Ranking nanobody variants against CheC

The target was the chemotaxis protein CheC from Methanosarcinaceae. Its site was a largely helical surface of mixed hydrophobic and polar residues, met by all three of the nanobody's binding loops, CDR1, CDR2 and CDR3. All structures and changes in binding were predicted by computation, and none was checked by measurement.

Target sequence: MNIILDKFYYDALDEVGNIGMGNATTALSQLVGKSVSVSGSAFTLLGLNKISSDSEYNRVGAIVKVVGDLNGGFLLMLNQKHSESLSEMLLEQHESDGYMRRSVLVEVANILAGAYYNSLSKFLDLSVIPSIPIISEGSPDDLLKKCSKHFNGKIEHVIGLTTLFEIESEDQYQSMSGDMYMLIDSISMKTILNRIDAMRT

Starting nanobody sequence: QGQLVESGGGLVQPGGSLRLSCADAGSFSNYVGMAWYRQAPGKERELVARILLLGITNYADFVKGRFTISRDNAKSTLYLQMNSLKPEDTAMYYCARIVNGGDGLDTYWGQGTRVTVSA

The two are predicted to dock like this:
């Protein structure tokens, strides 16, 4: 079921997303000790099936369950090459085993999910608790479905932010892309909309 | 709101060892990790070592394998094992808690413990 939002709600969600992304890239930059900036992003409010049309490449996904005033999930998706590059930056080594790379991705996803939900919580005066991330691989569609199964709710709404960002590497920058999605049930969406509506005075 | 309490500093000869401890009584949902920083007189505070939620560690280049950071989750205590100490390691050492903040990461500091390395 799709919810029709007027411009006021879209602008508010877009602002939260942009603030959250800014906070997340700042946190990531502090973590890896390198400059991280956003060079492009696209905001999306859609059903689950539209995102799967973007790519069939297998991705590495970090899945976070969210509970509290909202119930749902957070999904970070990176292609395999970008996930490996990110792991190498944080481990400060060329060589690592698969366990170490997955642990690094959990740490990164913890920071990114936390930054995003801190922004949402502060902006809307909500209290939410994200779980420790789990790592999985699959197509974007497989990862979205796995994320939705991670909690006892029916996911009906996706608030997504596709981000192109650049990370400093020696004398140049590497472009990376990551997709971050908040998957929520209808009750949580209503909670978000009610809080945004309260800001109208 | 938890306090960070450091201990284990002192005077030691070059080549010696010290083990710093930091008790952290807090519990935080926005937790990212913990770290040791140091500050020598007239210099800026600098990262020594960091340990993240699942135990991923990072060390400053000057450590070169001489120091080891660890955390005992059951005791809520952070450690820094410092071996092969050099006079340039003389500094105030601070325990730090790293959390997701309002703009990037926020760092909360202890009061510090003094380490002096001299002949």
């Amino acid at each position: 079921m799709n919810i029709i939002l007027d411009k006021f709600y879209y602008d508010a969600l877009d602002e939260v997303g942009n603030i959250g992304m800014g906070n997340a890239t700042t946190a990531l930059s502090q973590l890896v000790g390198k400059s991280v900036s956003v060079s492009g992003s696209a905001f999306t409010l859609l059903g689950l099936n539209k995102i799967s049309s973007d790519s069939e490449y297998n991705r590495v996904g970090a899945i976070v369950k969210v509970v509290g005033d909202l119930n749902g999930g957070f999904l970070l998706m990176l292609n395999q090459k970008h996930s490996e590059s990110l792991s190498e930056m944080l481990l400060e080594q060329h060589e690592s085993d698969g366990y170490m790379r997955r642990s690094v991705l959990v740490e990164v996803a913890n920071i990114l999910a936390g930054a995003y939900y801190n922004s949402l919580s502060k902006f809307l005066d909500l209290s939410v608790i994200p779980s420790i991330p789990i790592i999985s691989e699959g197509s974007p569609d497989d990862l979205l479905k796995k994320c939705s199964k991670h909690f006892n709710g029916k996911i009906e709404h996706v608030i997504g932010l596709t981000t192109l960002f650049e990370i400093e590497s020696e004398d140049q920058y590497q472009s990376m892309s990551g997709d971050m999605y908040m998957l929520i049930d209808s009750i949580s969406m209503k909670t978000i909309l009610n809080r945004i509506d309260a800001m109208r005075t | 709101q938890g306090q960070l309490v450091e201990s284990g500093g002192g005077l030691v000869q070059p080549g010696g060892s010290l083990r710093l401890s930091c008790a952290d009584a807090g519990s935080f949902s926005n937790y990212v990790g913990m770290a040791w920083y140091r500050q020598a007189p007239g210099k800026e505070r600098e990262l020594v070592a960091r340990i993240l939620l699942l135990g991923i560690t990072n060390y400053a280049d000057f450590v070169k394998g001489r120091f080891t950071i660890s955390r005992d989750n059951a005791k809520s205590t952070l450690y820094l094992q410092m071996n092969s100490l050099k006079p340039e390691d003389t500094a105030m050492y601070y325990c730090a808690r790293i959390v997701n903040g309002g703009d990037g990461l926020d760092t909360y500091w202890g009061q510090g413990t003094r380490v002096t390395v001299s002949a």

Numbering runs sequentially along each chain and follows no antibody scheme. Each variant was made from the working design, meaning the best so far, and compared with it.

The first variant put valine in place of Leu52 and leucine in place of Ile56, both in CDR2, and predicted affinity decreased sharply. Leu52 had rested against target Leu31, Leu90 and Glu107, and Ile56 against target Leu91, Ser103, Val104 and Glu107. The variant could not be placed reliably on CheC. Both edits preserved hydrophobic character, so side-chain shape probably mattered.

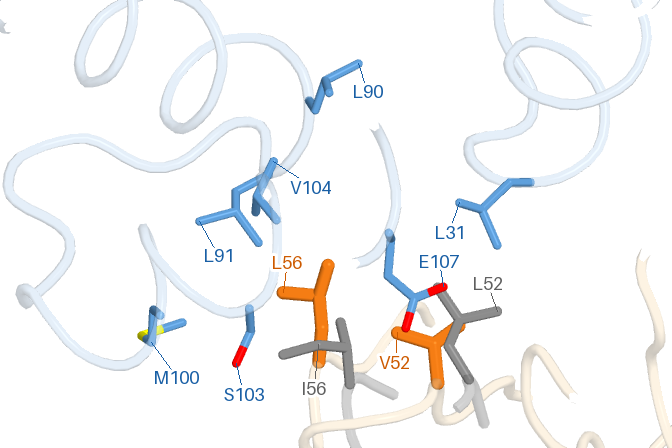
Valine in place of Leu52 and leucine in place of Ile56, with old side chains gray, new ones orange, and target residues including Leu31, Leu90 and Glu107 blue. Only one of the repeated predictions is pictured each time, with dashes for its possible hydrogen bonds; the text counts only contacts that most of the models share.

With phenylalanine in place of Leu52 and alanine in place of Leu54, the nanobody came out behind in the prediction. The ring kept target Leu31 and Glu107 but lost Leu90, while alanine traded packing against target Glu107 for Ser103. In CDR3, Asn100 lost its contacts with target Gly114 and Asn118, suggesting a disturbance beyond the edited loop.

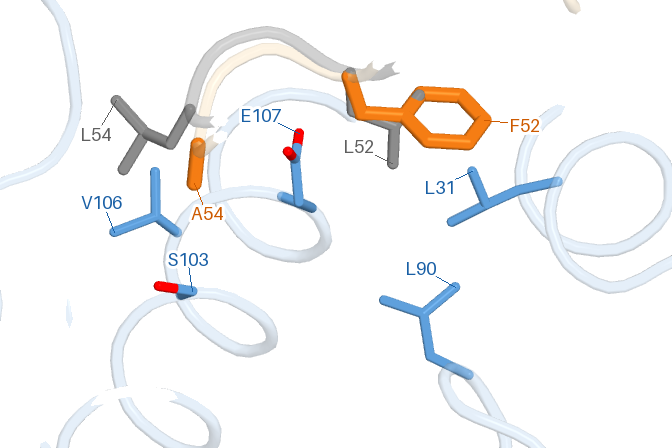
Phenylalanine in place of Leu52 and alanine in place of Leu54, near target Leu31, Val106 and Glu107.

Tyrosine in place of Gly101, in CDR3, greatly decreased predicted affinity. The glycine had only grazed target Asn118, and the variant had no dependable binding arrangement. Glycine fits tight spaces and unusual backbone angles, either of which may have mattered here.

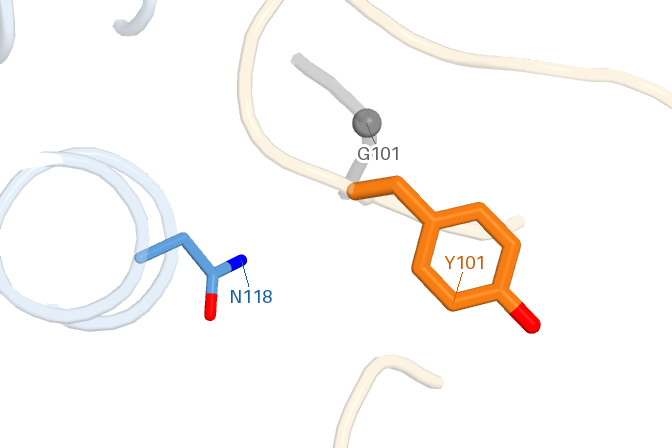
Tyrosine in place of Gly101, beside target Asn118.

Valine in place of Leu105, also in CDR3, came out behind in the prediction. Leucine had lain against target Ala27 and Gln30, its backbone hydrogen-bonded to Gln30. The new contacts were uncertain, but the shorter valine may have failed to reach this helix.

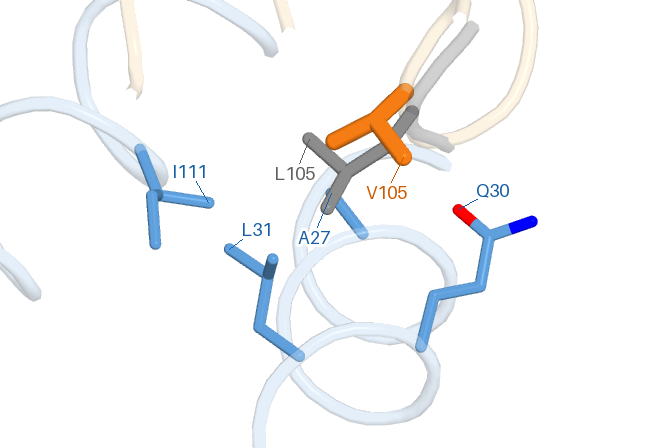
Valine in place of Leu105, near target Ala27, Gln30, Leu31 and Ile111.

A variant with threonine in place of Leu52 and tryptophan in place of Tyr59 fell far behind in the prediction. No convincing complex emerged. Binder Tyr59 had made no steady target contact, so a smaller, more polar residue beside target Leu31 and Leu90 was a plausible cause, though the tryptophan could also have disturbed CDR2.

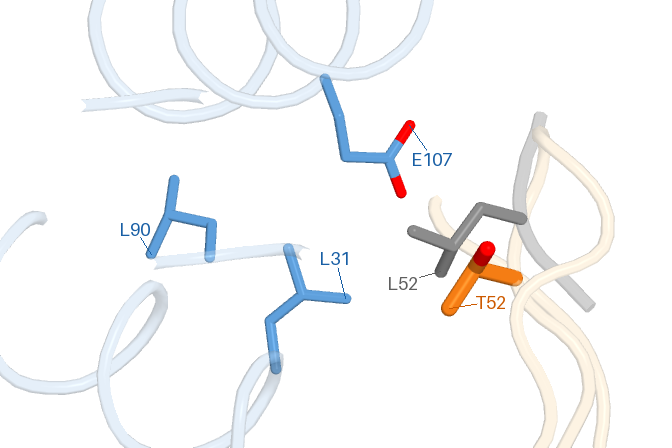
Threonine in place of Leu52, near target Leu31, Leu90 and Glu107.

Glutamate in place of Tyr31 in CDR1, together with leucine in place of Asn58 in CDR2, decreased predicted affinity steeply. Tyr31 had hydrogen-bonded through its backbone to target Asn110, and Asn58 to the backbone of target Leu90. A leucine side chain cannot make that second bond, but without a reliable structure neither edit could be singled out.

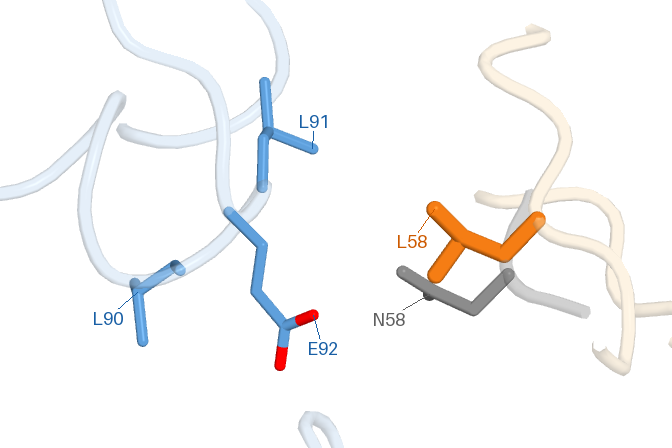
Leucine in place of Asn58, near target Leu90, Leu91 and Glu92.

Isoleucine in place of Arg50 and lysine in place of Gly104 left the nanobody far behind in the prediction. Arg50, in CDR2, had touched target Leu31 and hydrogen-bonded to its backbone, while Gly104, in CDR3, had skimmed target Asn23, Thr26, Ala27 and Gln30. The variant's placement was unresolved; losing the bond or crowding the helix could each have hurt.

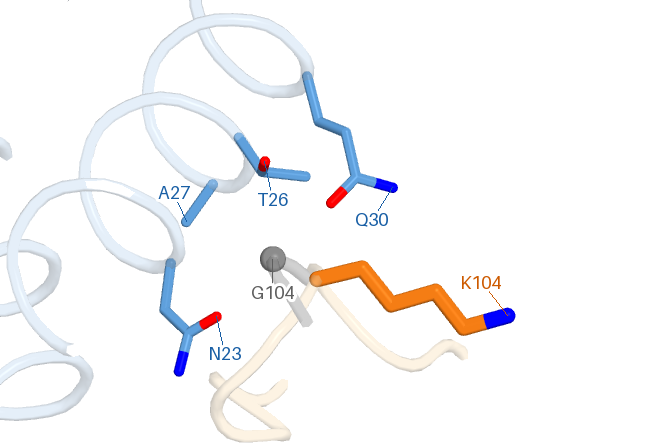
Lysine in place of Gly104, near target Asn23, Thr26, Ala27 and Gln30.

Tyrosine in place of Gly33, in CDR1, increased predicted affinity. Glycine had made no lasting contact, whereas the ring settled against target Leu31, probably covering exposed hydrophobic surface. CDR3 adjusted too, bonding to target Asn23 through the backbones of Gly101 and Gly104 instead of Gly102. Tyr33 was carried forward in the working design.

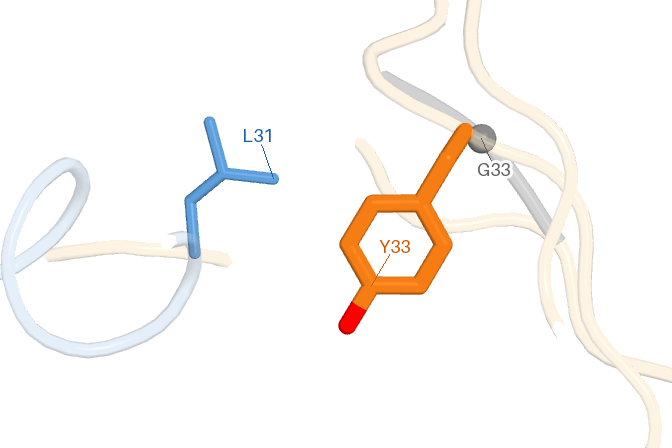
Tyrosine in place of Gly33, beside target Leu31.

With lysine in place of Leu54 and glutamine in place of Gly101, predicted affinity decreased greatly. Leu54 had leaned on target Ser103 and Val106, and the Gly101 backbone had bonded to target Asn23. No trustworthy arrangement was found. Charge beside a hydrophobic patch, or the loss of glycine, may have been responsible.

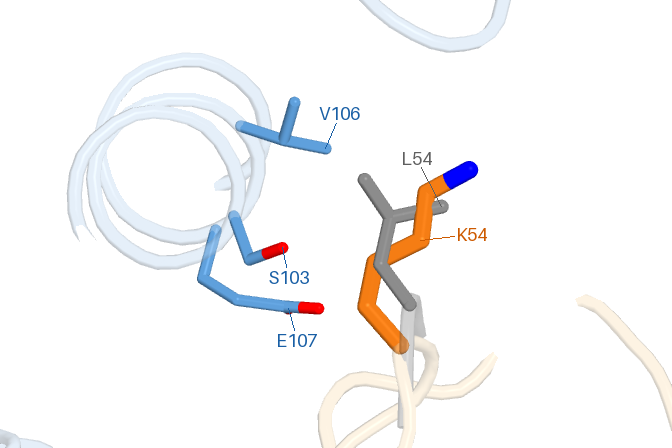
Lysine in place of Leu54, near target Ser103, Val106 and Glu107.

Proline in place of Leu54 and tryptophan in place of Asn100 came out behind in the prediction. Proline, which has no backbone amide hydrogen, lost the bond to target Glu107. Tryptophan spread beyond target Gly114 to pack against Asn23, Ala27, Ile111, Ala115 and Asn118. CDR3 gained a backbone bond to target Lys122 but lost those to Asn23, Gln30 and Asn118, so broader packing apparently did not repay the lost bonds.

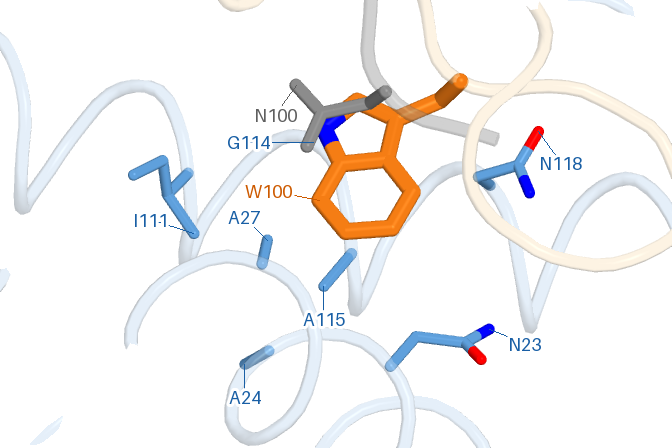
Tryptophan in place of Asn100, near target Asn23, Ile111, Gly114 and Asn118.

Alanine in place of Leu105 caused a large decrease in predicted affinity. The complex could not be modelled with confidence. As with valine, shortening this side chain probably removed packing against target Ala27 and Gln30.

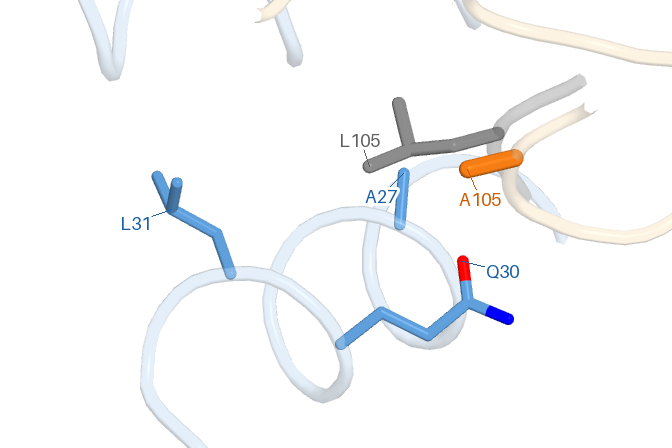
Alanine in place of Leu105, near target Ala27, Gln30 and Leu31.

A variant with valine in place of Ile56 and histidine in place of Gly102 came out far ahead in the prediction. Isoleucine had met target Leu91, Ser103 and Val104; valine met Tyr99, Met100 and Ser103. Histidine reached target Lys122, where glycine had only brushed Asn23. Binder Leu53 gained packing against target Val106 and Glu107, binder Leu54 switched its backbone bond from target Glu107 to Tyr99, and binder Asn100 lost its bond to target Asn118. CDR2 seemed to have reseated while CDR3 extended its reach, but the contributions could not be separated. Both edits joined the working design.

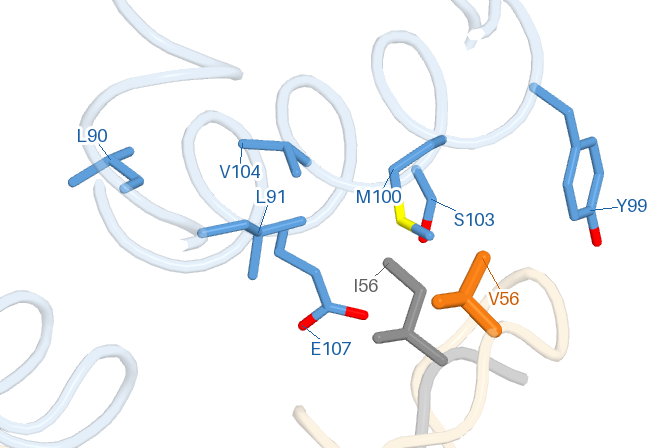
Valine in place of Ile56, near target Leu91, Tyr99, Met100 and Ser103.

Threonine in place of Gly101 sharply decreased predicted affinity. The glycine backbone had by then been bonding to target Asn23 and Asn118, whereas threonine scarcely reached Asn118. Binder Gly104 also lost its bond to target Asn23, although binder Asn100 gained bonds to target Ile111 and Asn118. Even a modest side chain seemed to distort this loop.

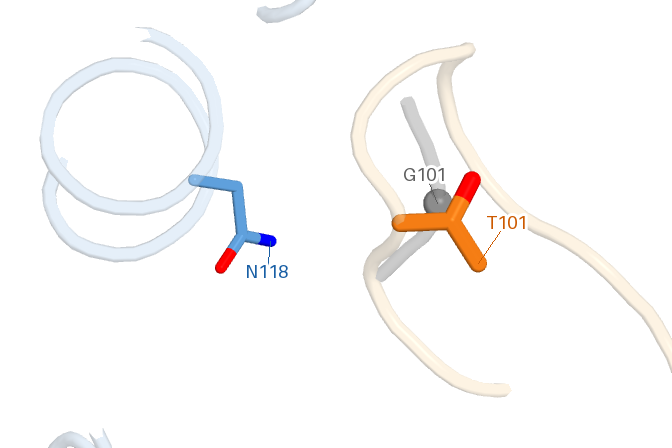
Threonine in place of Gly101, beside target Asn118.

With phenylalanine in place of Leu52 and glycine in place of His102, the variant fell far behind in the prediction. Phenylalanine kept target Glu107 and added Ile132, but glycine gave up target Lys122. The whole nanobody shifted, losing CDR1 contacts with target Asn110 and Ile111. Because the edits came together, this did not isolate the histidine's value.

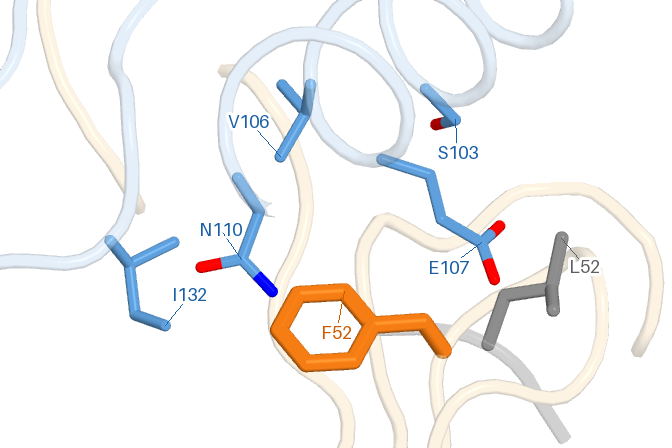
Phenylalanine in place of Leu52, near target Glu107, Asn110 and Ile132.

Arginine in place of Tyr31 and leucine in place of Asn100 increased predicted affinity. Arginine kept the backbone bond to target Asn110. Asparagine had touched target Gly114 and bonded to the backbone of Asn110; leucine instead covered target Ile111, Gly114 and Ala115, and binder Leu105 gained contact with target Leu31. Matching a nonpolar patch was a plausible explanation, though neither edit was tested alone. Both entered the working design.

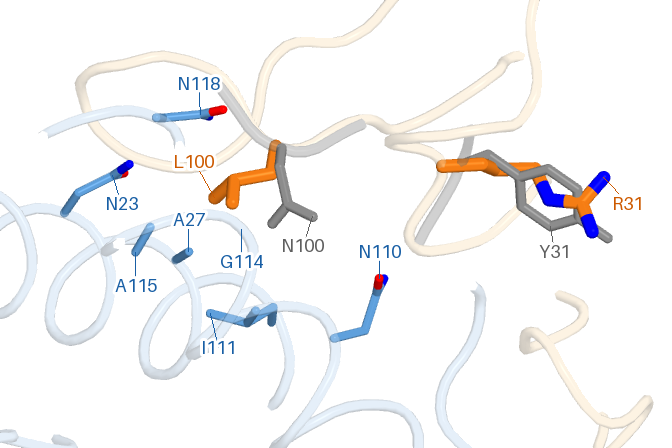
Arginine in place of Tyr31 and leucine in place of Asn100, near target Asn110, Ile111, Gly114 and Ala115.

Lysine in place of Leu52 and threonine in place of Leu100 came out far behind in the prediction. The leucines had packed against target Glu107 and the Ile111 patch, respectively. Lysine might in principle pair with glutamate, but no reliable complex supported that, and both edits probably sacrificed nonpolar packing.

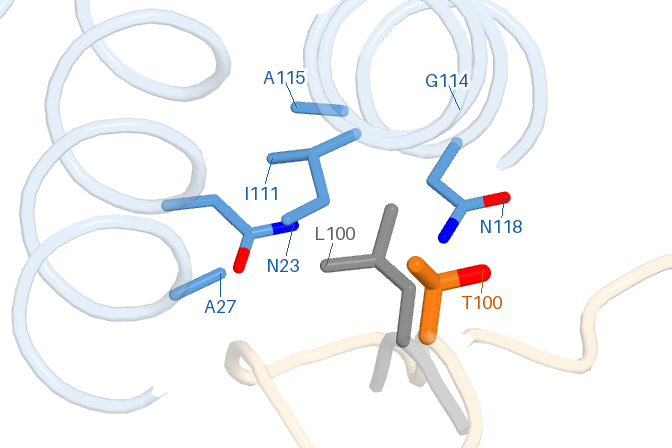
Threonine in place of Leu100, overlaid on the earlier design's pose near target Ile111, Gly114 and Ala115.

With proline in place of Leu52 and glycine in place of Val56, predicted affinity decreased steeply. Leu52 had touched target Glu107, and Val56 target Tyr99 and Ser103. The new contacts could not be established, but proline restricts a backbone and glycine loosens it, so CDR2 may have lost its shape.

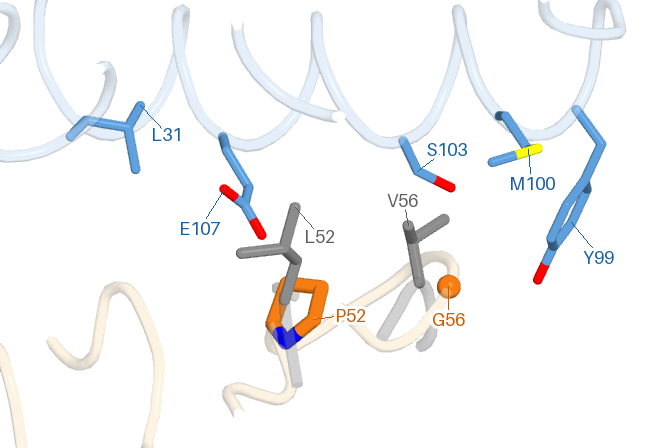
Proline in place of Leu52 and glycine in place of Val56, near target Tyr99, Ser103 and Glu107.

Leucine in place of Arg50 and tryptophan in place of Val56 put the variant far behind in the prediction. Its position on CheC was uncertain. Leucine could not reproduce arginine's hydrogen bond to the backbone of target Leu31, and tryptophan may have been too bulky beside target Tyr99 and Ser103.

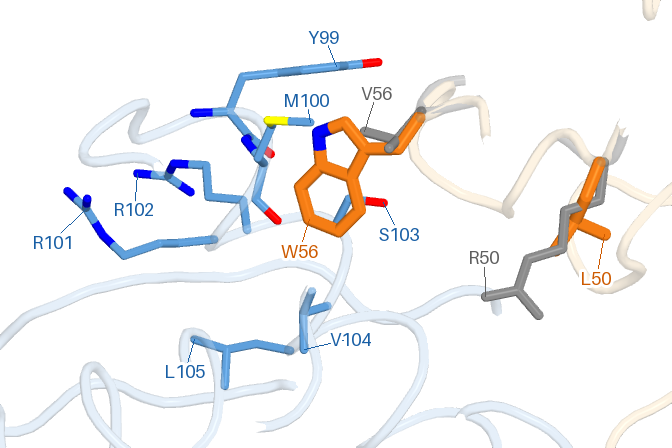
Leucine in place of Arg50 and tryptophan in place of Val56, overlaid on the earlier design's pose near target Tyr99, Met100 and Ser103.

The best design overall carried Arg31, Tyr33, Val56, Leu100 and His102, and came out far ahead of the start in the prediction, with a confidently modelled interface.

Final sequence: QGQLVESGGGLVQPGGSLRLSCADAGSFSNRVYMAWYRQAPGKERELVARILLLGVTNYADFVKGRFTISRDNAKSTLYLQMNSLKPEDTAMYYCARIVLGHDGLDTYWGQGTRVTVSA

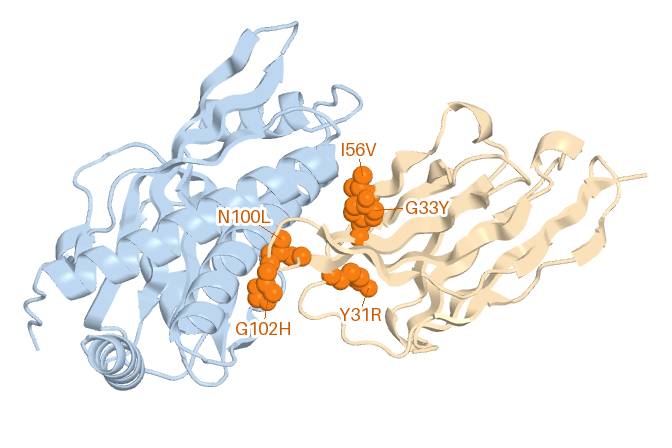
The final complex, with the target pale blue, the binder pale orange and side chains that differ from the start as orange spheres.

Against CheC, the predictions favored well-fitted hydrophobic side chains supported by backbone hydrogen bonds. In CDR1, that meant an aromatic Tyr33 on target Leu31, Val32 on target Ile111, and a backbone bond from position 31 to target Asn110. In CDR2, it meant Arg50 bonding to the backbone of target Leu31, leucines at 52 to 54 around target Val106 and Glu107, and a compact Val56 against target Tyr99 and Ser103. In CDR3, it meant Leu100 on the target's Ile111 patch, His102 at target Lys122, glycines at 101 and 104 bonding to target Asn23, and a full-length Leu105 across target Ala27, Gln30 and Leu31.

The evidence was clearest for binder Tyr33, Gly101 and Leu105, where single edits were tested: the predictions favored adding the ring at 33, and disfavored a side chain at 101 or a shorter one at 105. Paired edits argued more tentatively against replacing binder Arg50, Leu52 or Leu54, and against tryptophan at 56 or 100.